Designing a minibinder against desulfoferrodoxin

Target, desulfoferrodoxin: MAEKLGIYKCGKCGNIVQVLHGEKPPVMCCGQAMDRLVENTVDAALEKHVPVIEKLDGGYLVKVGSVAHPMGNDHWIEWIELASEDNTFVQRQMLTPSSAPEAEFKTDAAKVVARAYCNLHGLWKS

Starting binder, 80 residues: VSADDEEYAEAYGNLEGKSPRAQRLIRQIARVERQEVRTNRRIRANAGDPRLLRRLHRRARRLARRDGRLFRALMRELGR

The site takes in target D43 to K48, the loops around target P70 and H75, and target L120 and H121. The binder has three helices, and residues not marked as the target's belong to it. All structures and binding effects described here are computed, not measured. Each mutant is compared with the parent, the best design so far.

1. Y12W+R41K+G68L. In the parent, Y12 on helix 1 hydrogen-bonds to target K48, R41 on helix 2 forms a salt bridge with target D74, and G68 on helix 3 grazes target A44. Computed binding goes down. L68 rests on target A44 and A45, but both polar links disappear, which probably outweighs the added packing.

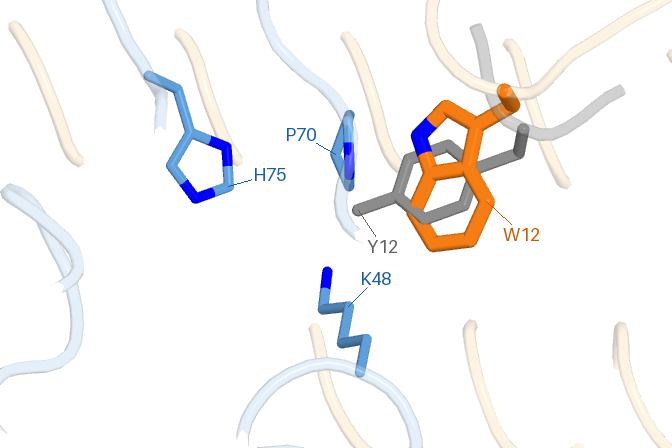
Y12W beside target K48, P70 and H75, with the old side chain gray, the new one orange and target residues blue. In every panel, a dashed line is a polar contact in that particular model; the discussion ignores those that don't recur across predictions.

2. E33A+N40Q+R72L. E33 and R72 form salt bridges with target K48 and D43 respectively, while N40 hydrogen-bonds to the backbone of target N119. The set is predicted to weaken binding. No reliable pose emerges, though losing complementary charges is a plausible cause.

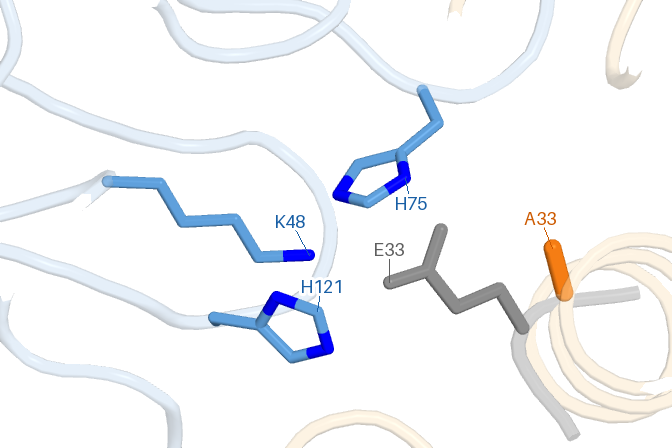
E33A beside target K48, H75 and H121.

3. Y12I+A47Q+F71H. Y12 touches target K48 and P70, loop residue A47 meets target K12, and F71 covers target A45, E47, K48 and V67. Predicted affinity decreases sharply. The binder's placement is uncertain; histidine may be too polar for the patch under position 71.

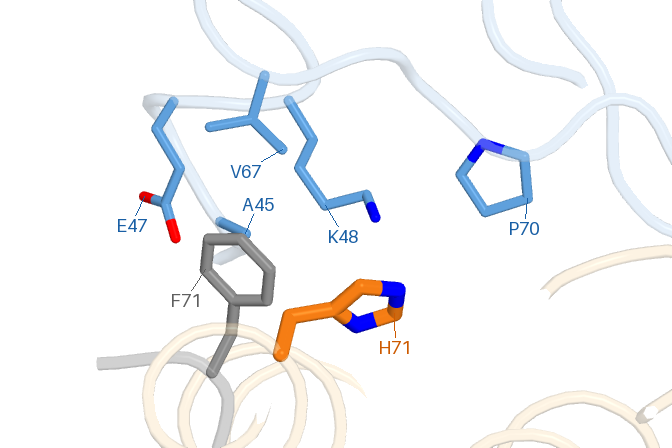
F71H beside target A45, E47, K48 and V67.

4. A47R+R65N+G68M. A47 lies against target K12 and R65 against target D43, with G68 nearby. This mutant is predicted to impair binding. R47 reaches target G11 and M68 target A44, but N65 nearly loses target D43 and H57 loses its hydrogen bond to target G11, perhaps a poor exchange.

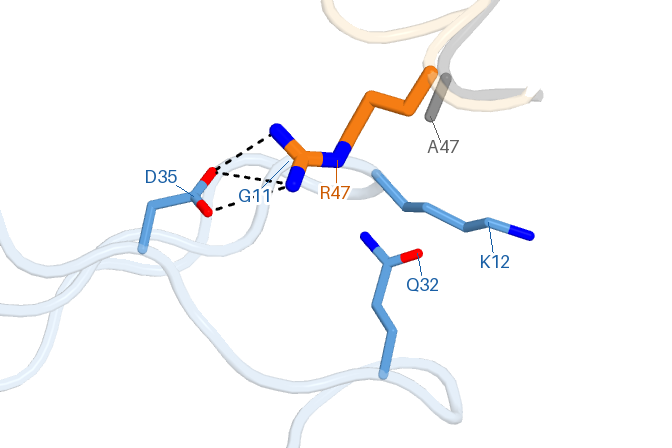
A47R near target G11 and K12, with the parent laid onto the mutant's pose.

5. Y12R+E36K+I43V. Y12 hydrogen-bonds to target K48 and E36 to target H121, while I43 brushes target G11 and K12. Computed binding goes down steeply, with no dependable pose. Added positive charge near target K48 may be repulsive.

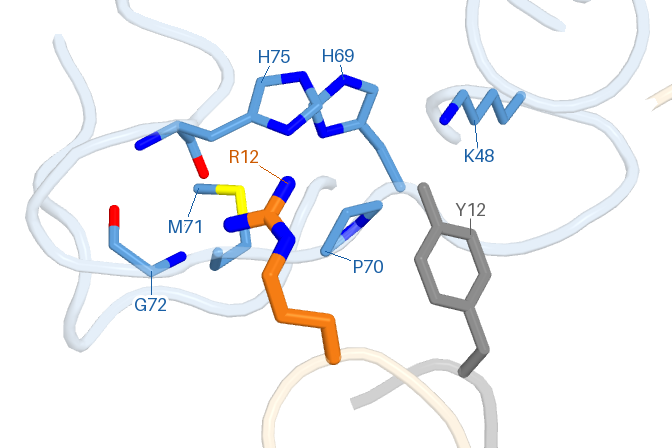
Y12R on the parent's pose, near target K48 and P70.

6. E7Y+N40H+G68A. E7 has no lasting contact, N40 bonds to the backbone of target N119, and G68 skims target D43 to A45. Predicted affinity increases greatly, and this mutant becomes the parent. Y7 hydrogen-bonds to target H75, H40 lies against target L120 and bonds to its backbone, and A68 meets target A44. The rings probably reach surface that the old side chains missed, and alanine may steady helix 3, but their contributions cannot be separated.

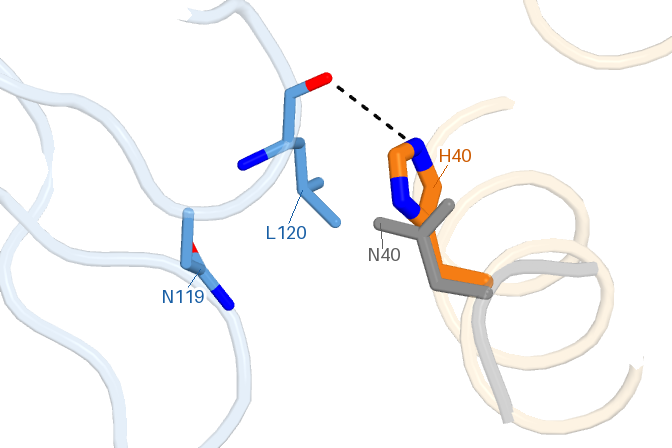
N40H beside target N119 and L120.

7. I43F+R44D+R65K. I43 and R44 only graze the region of target K12, and R65 rests on target D43. The combination is predicted to weaken binding greatly. K65 gains a salt bridge to target D43, but Y7 moves from target H75 to P70 and G72, and E10 loses target N73. Contacts at the replaced positions do not explain the drop.

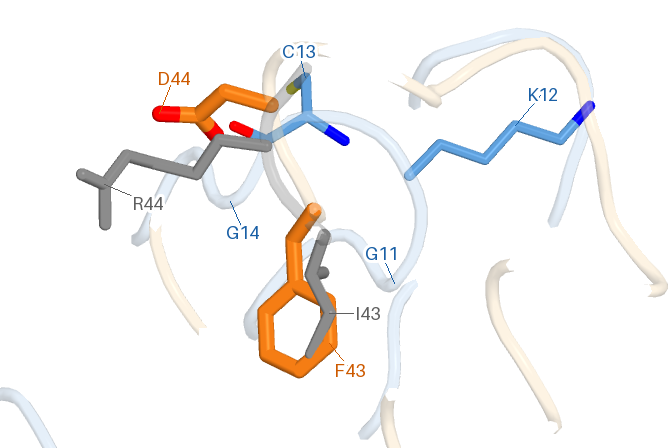
R44D and I43F beside target K12, C13 and G14.

8. E36Q+H40N+L53N. The old residues touch target H121, L120 and K12 respectively. Computed binding goes far down. Q36 and N53 keep their partners, whereas N40 scarcely reaches target L120, suggesting that the histidine ring matters. Helix 1 also loses contacts.

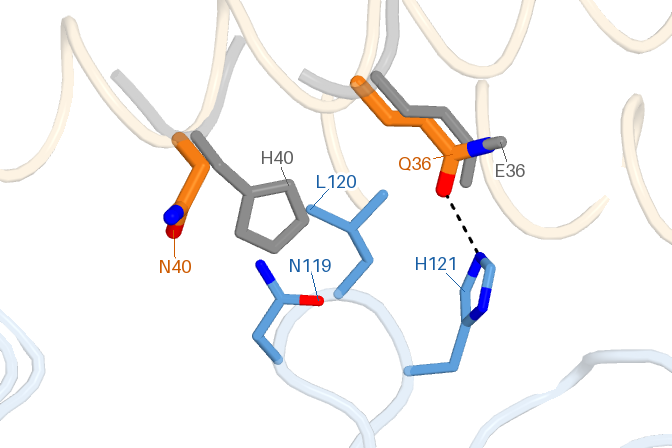
E36Q and H40N beside target N119, L120 and H121.

9. Y8K+A68R+F71M. Y8 has no steady partner, A68 touches target A44, and F71 sits on target A45 and K48. The set is predicted to strengthen binding and is carried forward. In a shifted pose, K8 stays free, R68 pairs with target D43 while lying along target A44 to L46, and M71 covers target A45, E47, K48 and V67. Y7 now bonds to the backbone of target A68. Arginine's long stem and charged tip, together with methionine's flexibility, may fit this surface more closely.

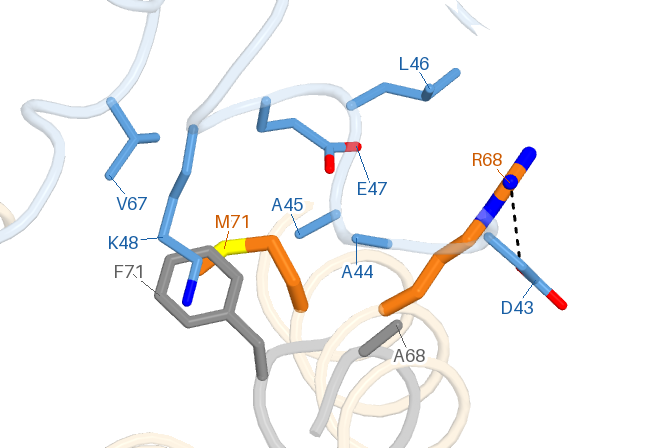
F71M and A68R beside target D43 to K48 and V67.

10. A64L+R68L+R80D. A64 touches target A44, R68 pairs with target D43, and R80 bonds to the backbone of target S66. Predicted affinity decreases greatly, and the pose is unresolved. Leucine cannot replace the salt bridge at 68 and may be too bulky at 64.

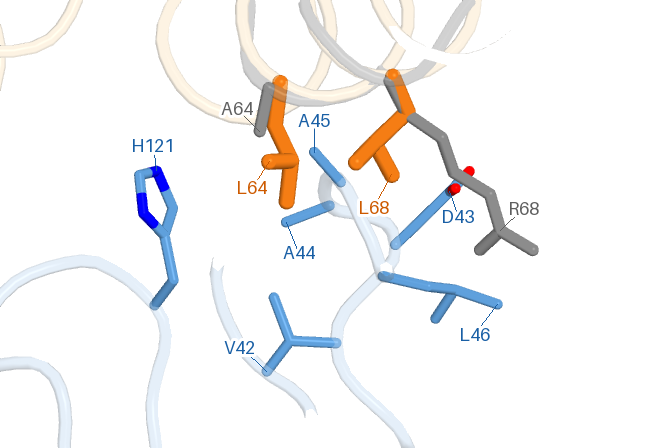
R68L and A64L on the parent's pose, near target D43 to L46.

11. A11G+E36R+R68K. A11 brushes target V67 and A68, E36 bonds to target H121, and R68 spans target D43 to L46. The replacements are predicted to impair binding severely. No trustworthy pose results. Although lysine keeps the charge at 68, glycine may loosen helix 1, and the charge reversal at 36 may be costly.

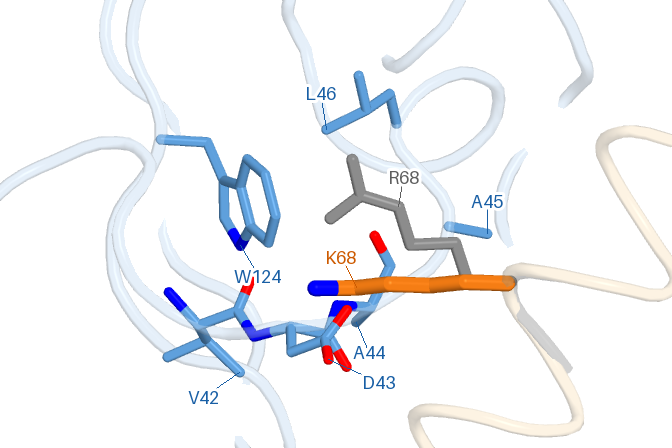
R68K on the parent's pose, near target D43 to L46.

12. A11V+R41H+R65E. A11 sits near target V67, R41 pairs with target D74, and R65 touches target D43. Computed binding goes down sharply. The new contacts are uncertain, but removing arginines beside these aspartates, and adding an acid, probably spoils the charge match.

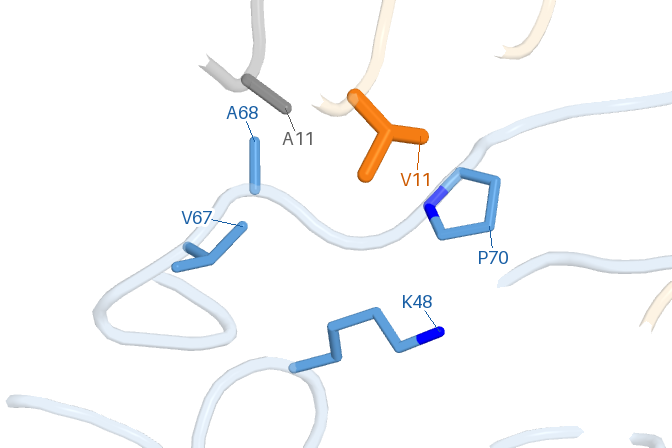
A11V beside target V67, A68 and P70.

13. Y12L+A64M+M71Q. Y12 rests on target V67, A64 on target A44, and M71 on the patch around target K48. Predicted affinity decreases steeply, leaving no credible pose. Glutamine resembles methionine in length, but its amide may be costly to bury.

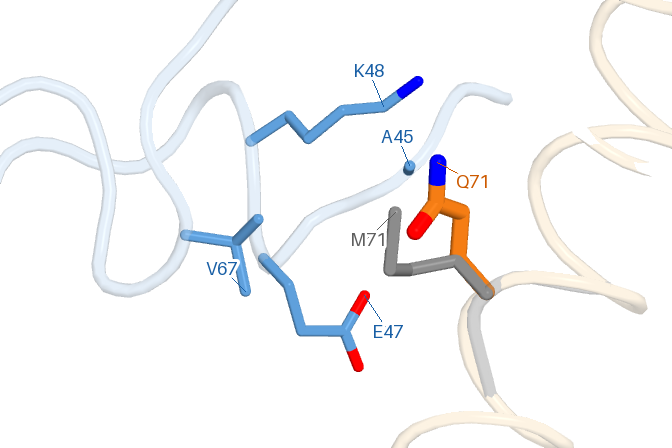
M71Q on the parent's pose, near target A45, E47, K48 and V67.

14. E33D+H40N+M71F. E33 pairs with target K48, H40 lies on target L120, and M71 covers its patch. This mutant is predicted to weaken binding greatly. N40 and F71 keep the same partners, but D33 meets target H75 instead. The pose shifts and Y7 loses its bond to target A68, so the cost may lie partly in displacing helix 1.

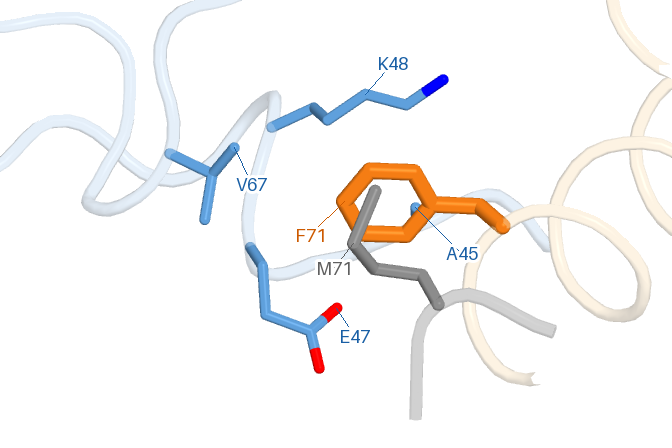
M71F beside target A45, E47, K48 and V67.

15. D5E+E10Q+E36T. D5 makes no lasting contact, E10 grazes target A68, and E36 bonds to target H121. Computed binding goes up, giving a new parent. E5 remains free, Q10 settles on target A68, and T36 gives up the hydrogen bond. E33 trades target K48 for P70 and H75. Closer packing or less negative charge may account for the gain.

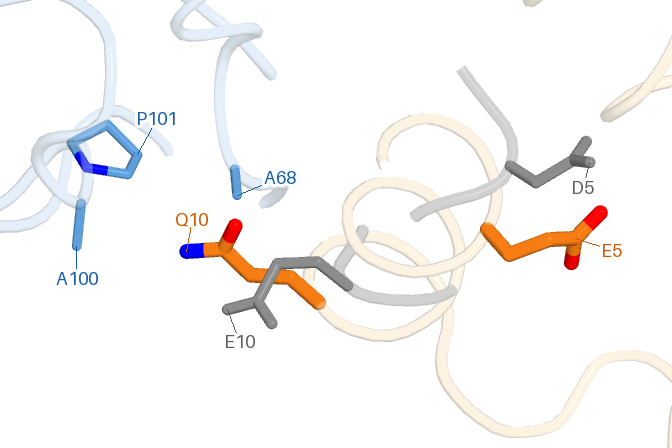
E10Q and D5E with target A68, A100 and P101.

16. A11L+H40N+M71F. A11 skims target V67 and A68, H40 touches target L120, and M71 reaches from target A45 to V67. Predicted affinity decreases sharply, and the binder cannot be placed reliably. Larger side chains at 11 and 71 might crowd target V67.

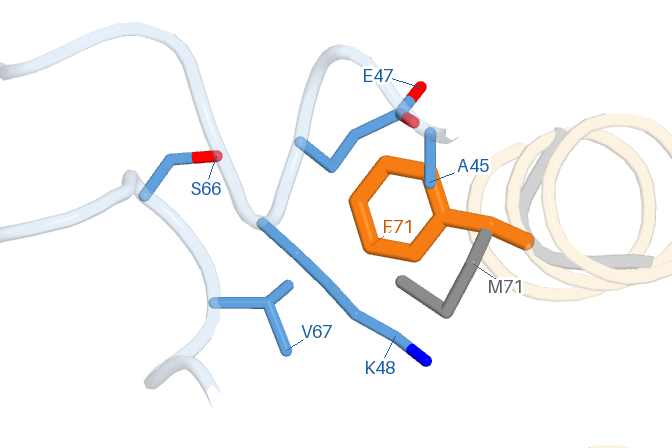
M71F on the parent's pose, near target A45, K48 and V67.

17. Y7F+H40Y+D67Y. Y7 bonds to the backbone of target A68, H40 meets target L120, and D67 forms a salt bridge with target K48. The set is predicted to impair binding greatly. The pose is undetermined; losing the Y7 hydroxyl and the D67 charge could both contribute.

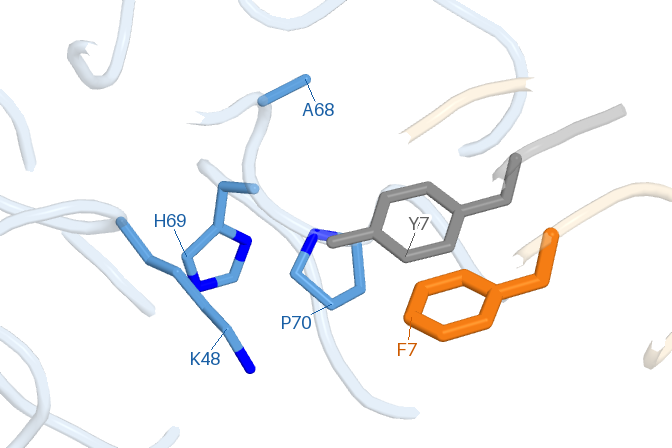
Y7F on the parent's pose, near target A68, H69 and P70.

18. E33L+R41A+M71V. E33 bonds to target H75, R41 pairs with target D74, and M71 spans its patch. Computed binding goes far down. L33 touches only target P70, A41 has no steady partner, and V71 retains only target K48. Lost polar links and shorter reach probably add up.

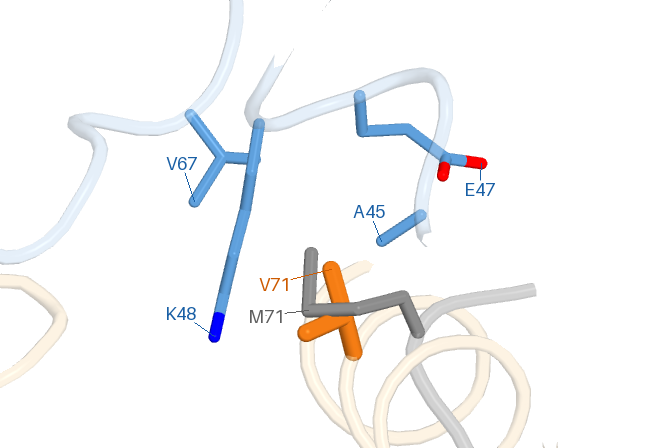
M71V beside target A45, E47, K48 and V67.

19. Y7S+T36Q+H40Q. Y7 lies along target A68 to P70, T36 grazes target L120 and H121, and H40 rests on target L120. Predicted affinity decreases greatly, with no convincing pose. Removing both rings likely sacrifices packing.

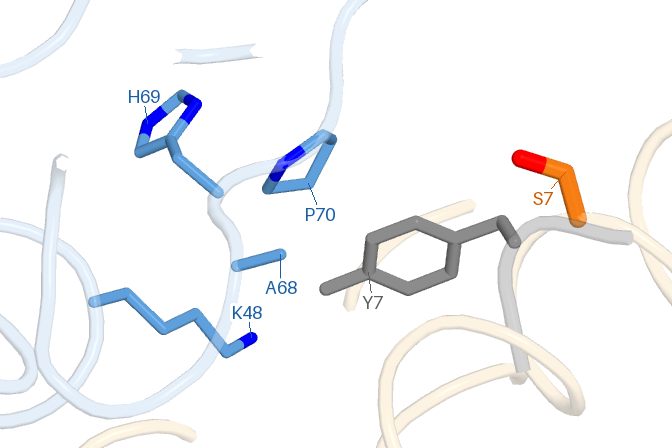
Y7S on the parent's pose, near target A68, H69 and P70.

The best design is mutant 15, which also inherits from mutants 6 and 9: VSADEEYKAQAYGNLEGKSPRAQRLIRQIARVERQTVRTHRRIRANAGDPRLLRRLHRRARRLARRDRRLMRALMRELGR

Relative to the start it carries D5E+E7Y+Y8K+E10Q+E36T+N40H+G68R+F71M. Its predicted binding is far stronger, and its interface is modelled with confidence.

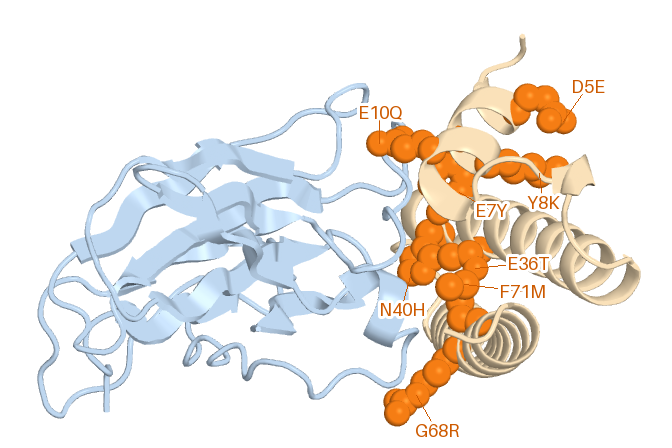
The final complex, with the target pale blue, the binder pale orange and side chains that differ from the start as orange spheres.

The predictions favor a binder that engages this target with all three helices, although every preference is inferred from grouped replacements. Helix 1 does best with tyrosine at 7, offering a ring and a hydroxyl to target A68 to P70. Helix 2 favors E33 at target H75, histidine at 40 against target L120, arginines at 41 and 44 facing target D74, and a small, neutral threonine at 36. Helix 3 favors D67 opposite target K48, arginine at 68 reaching target D43, and flexible, nonpolar methionine at 71 across target A45, E47, K48 and V67. The predictions argue against positive charge at 36, added bulk at 11 or 64, short or polar side chains at 71, and removing the arginines that face the target's aspartates.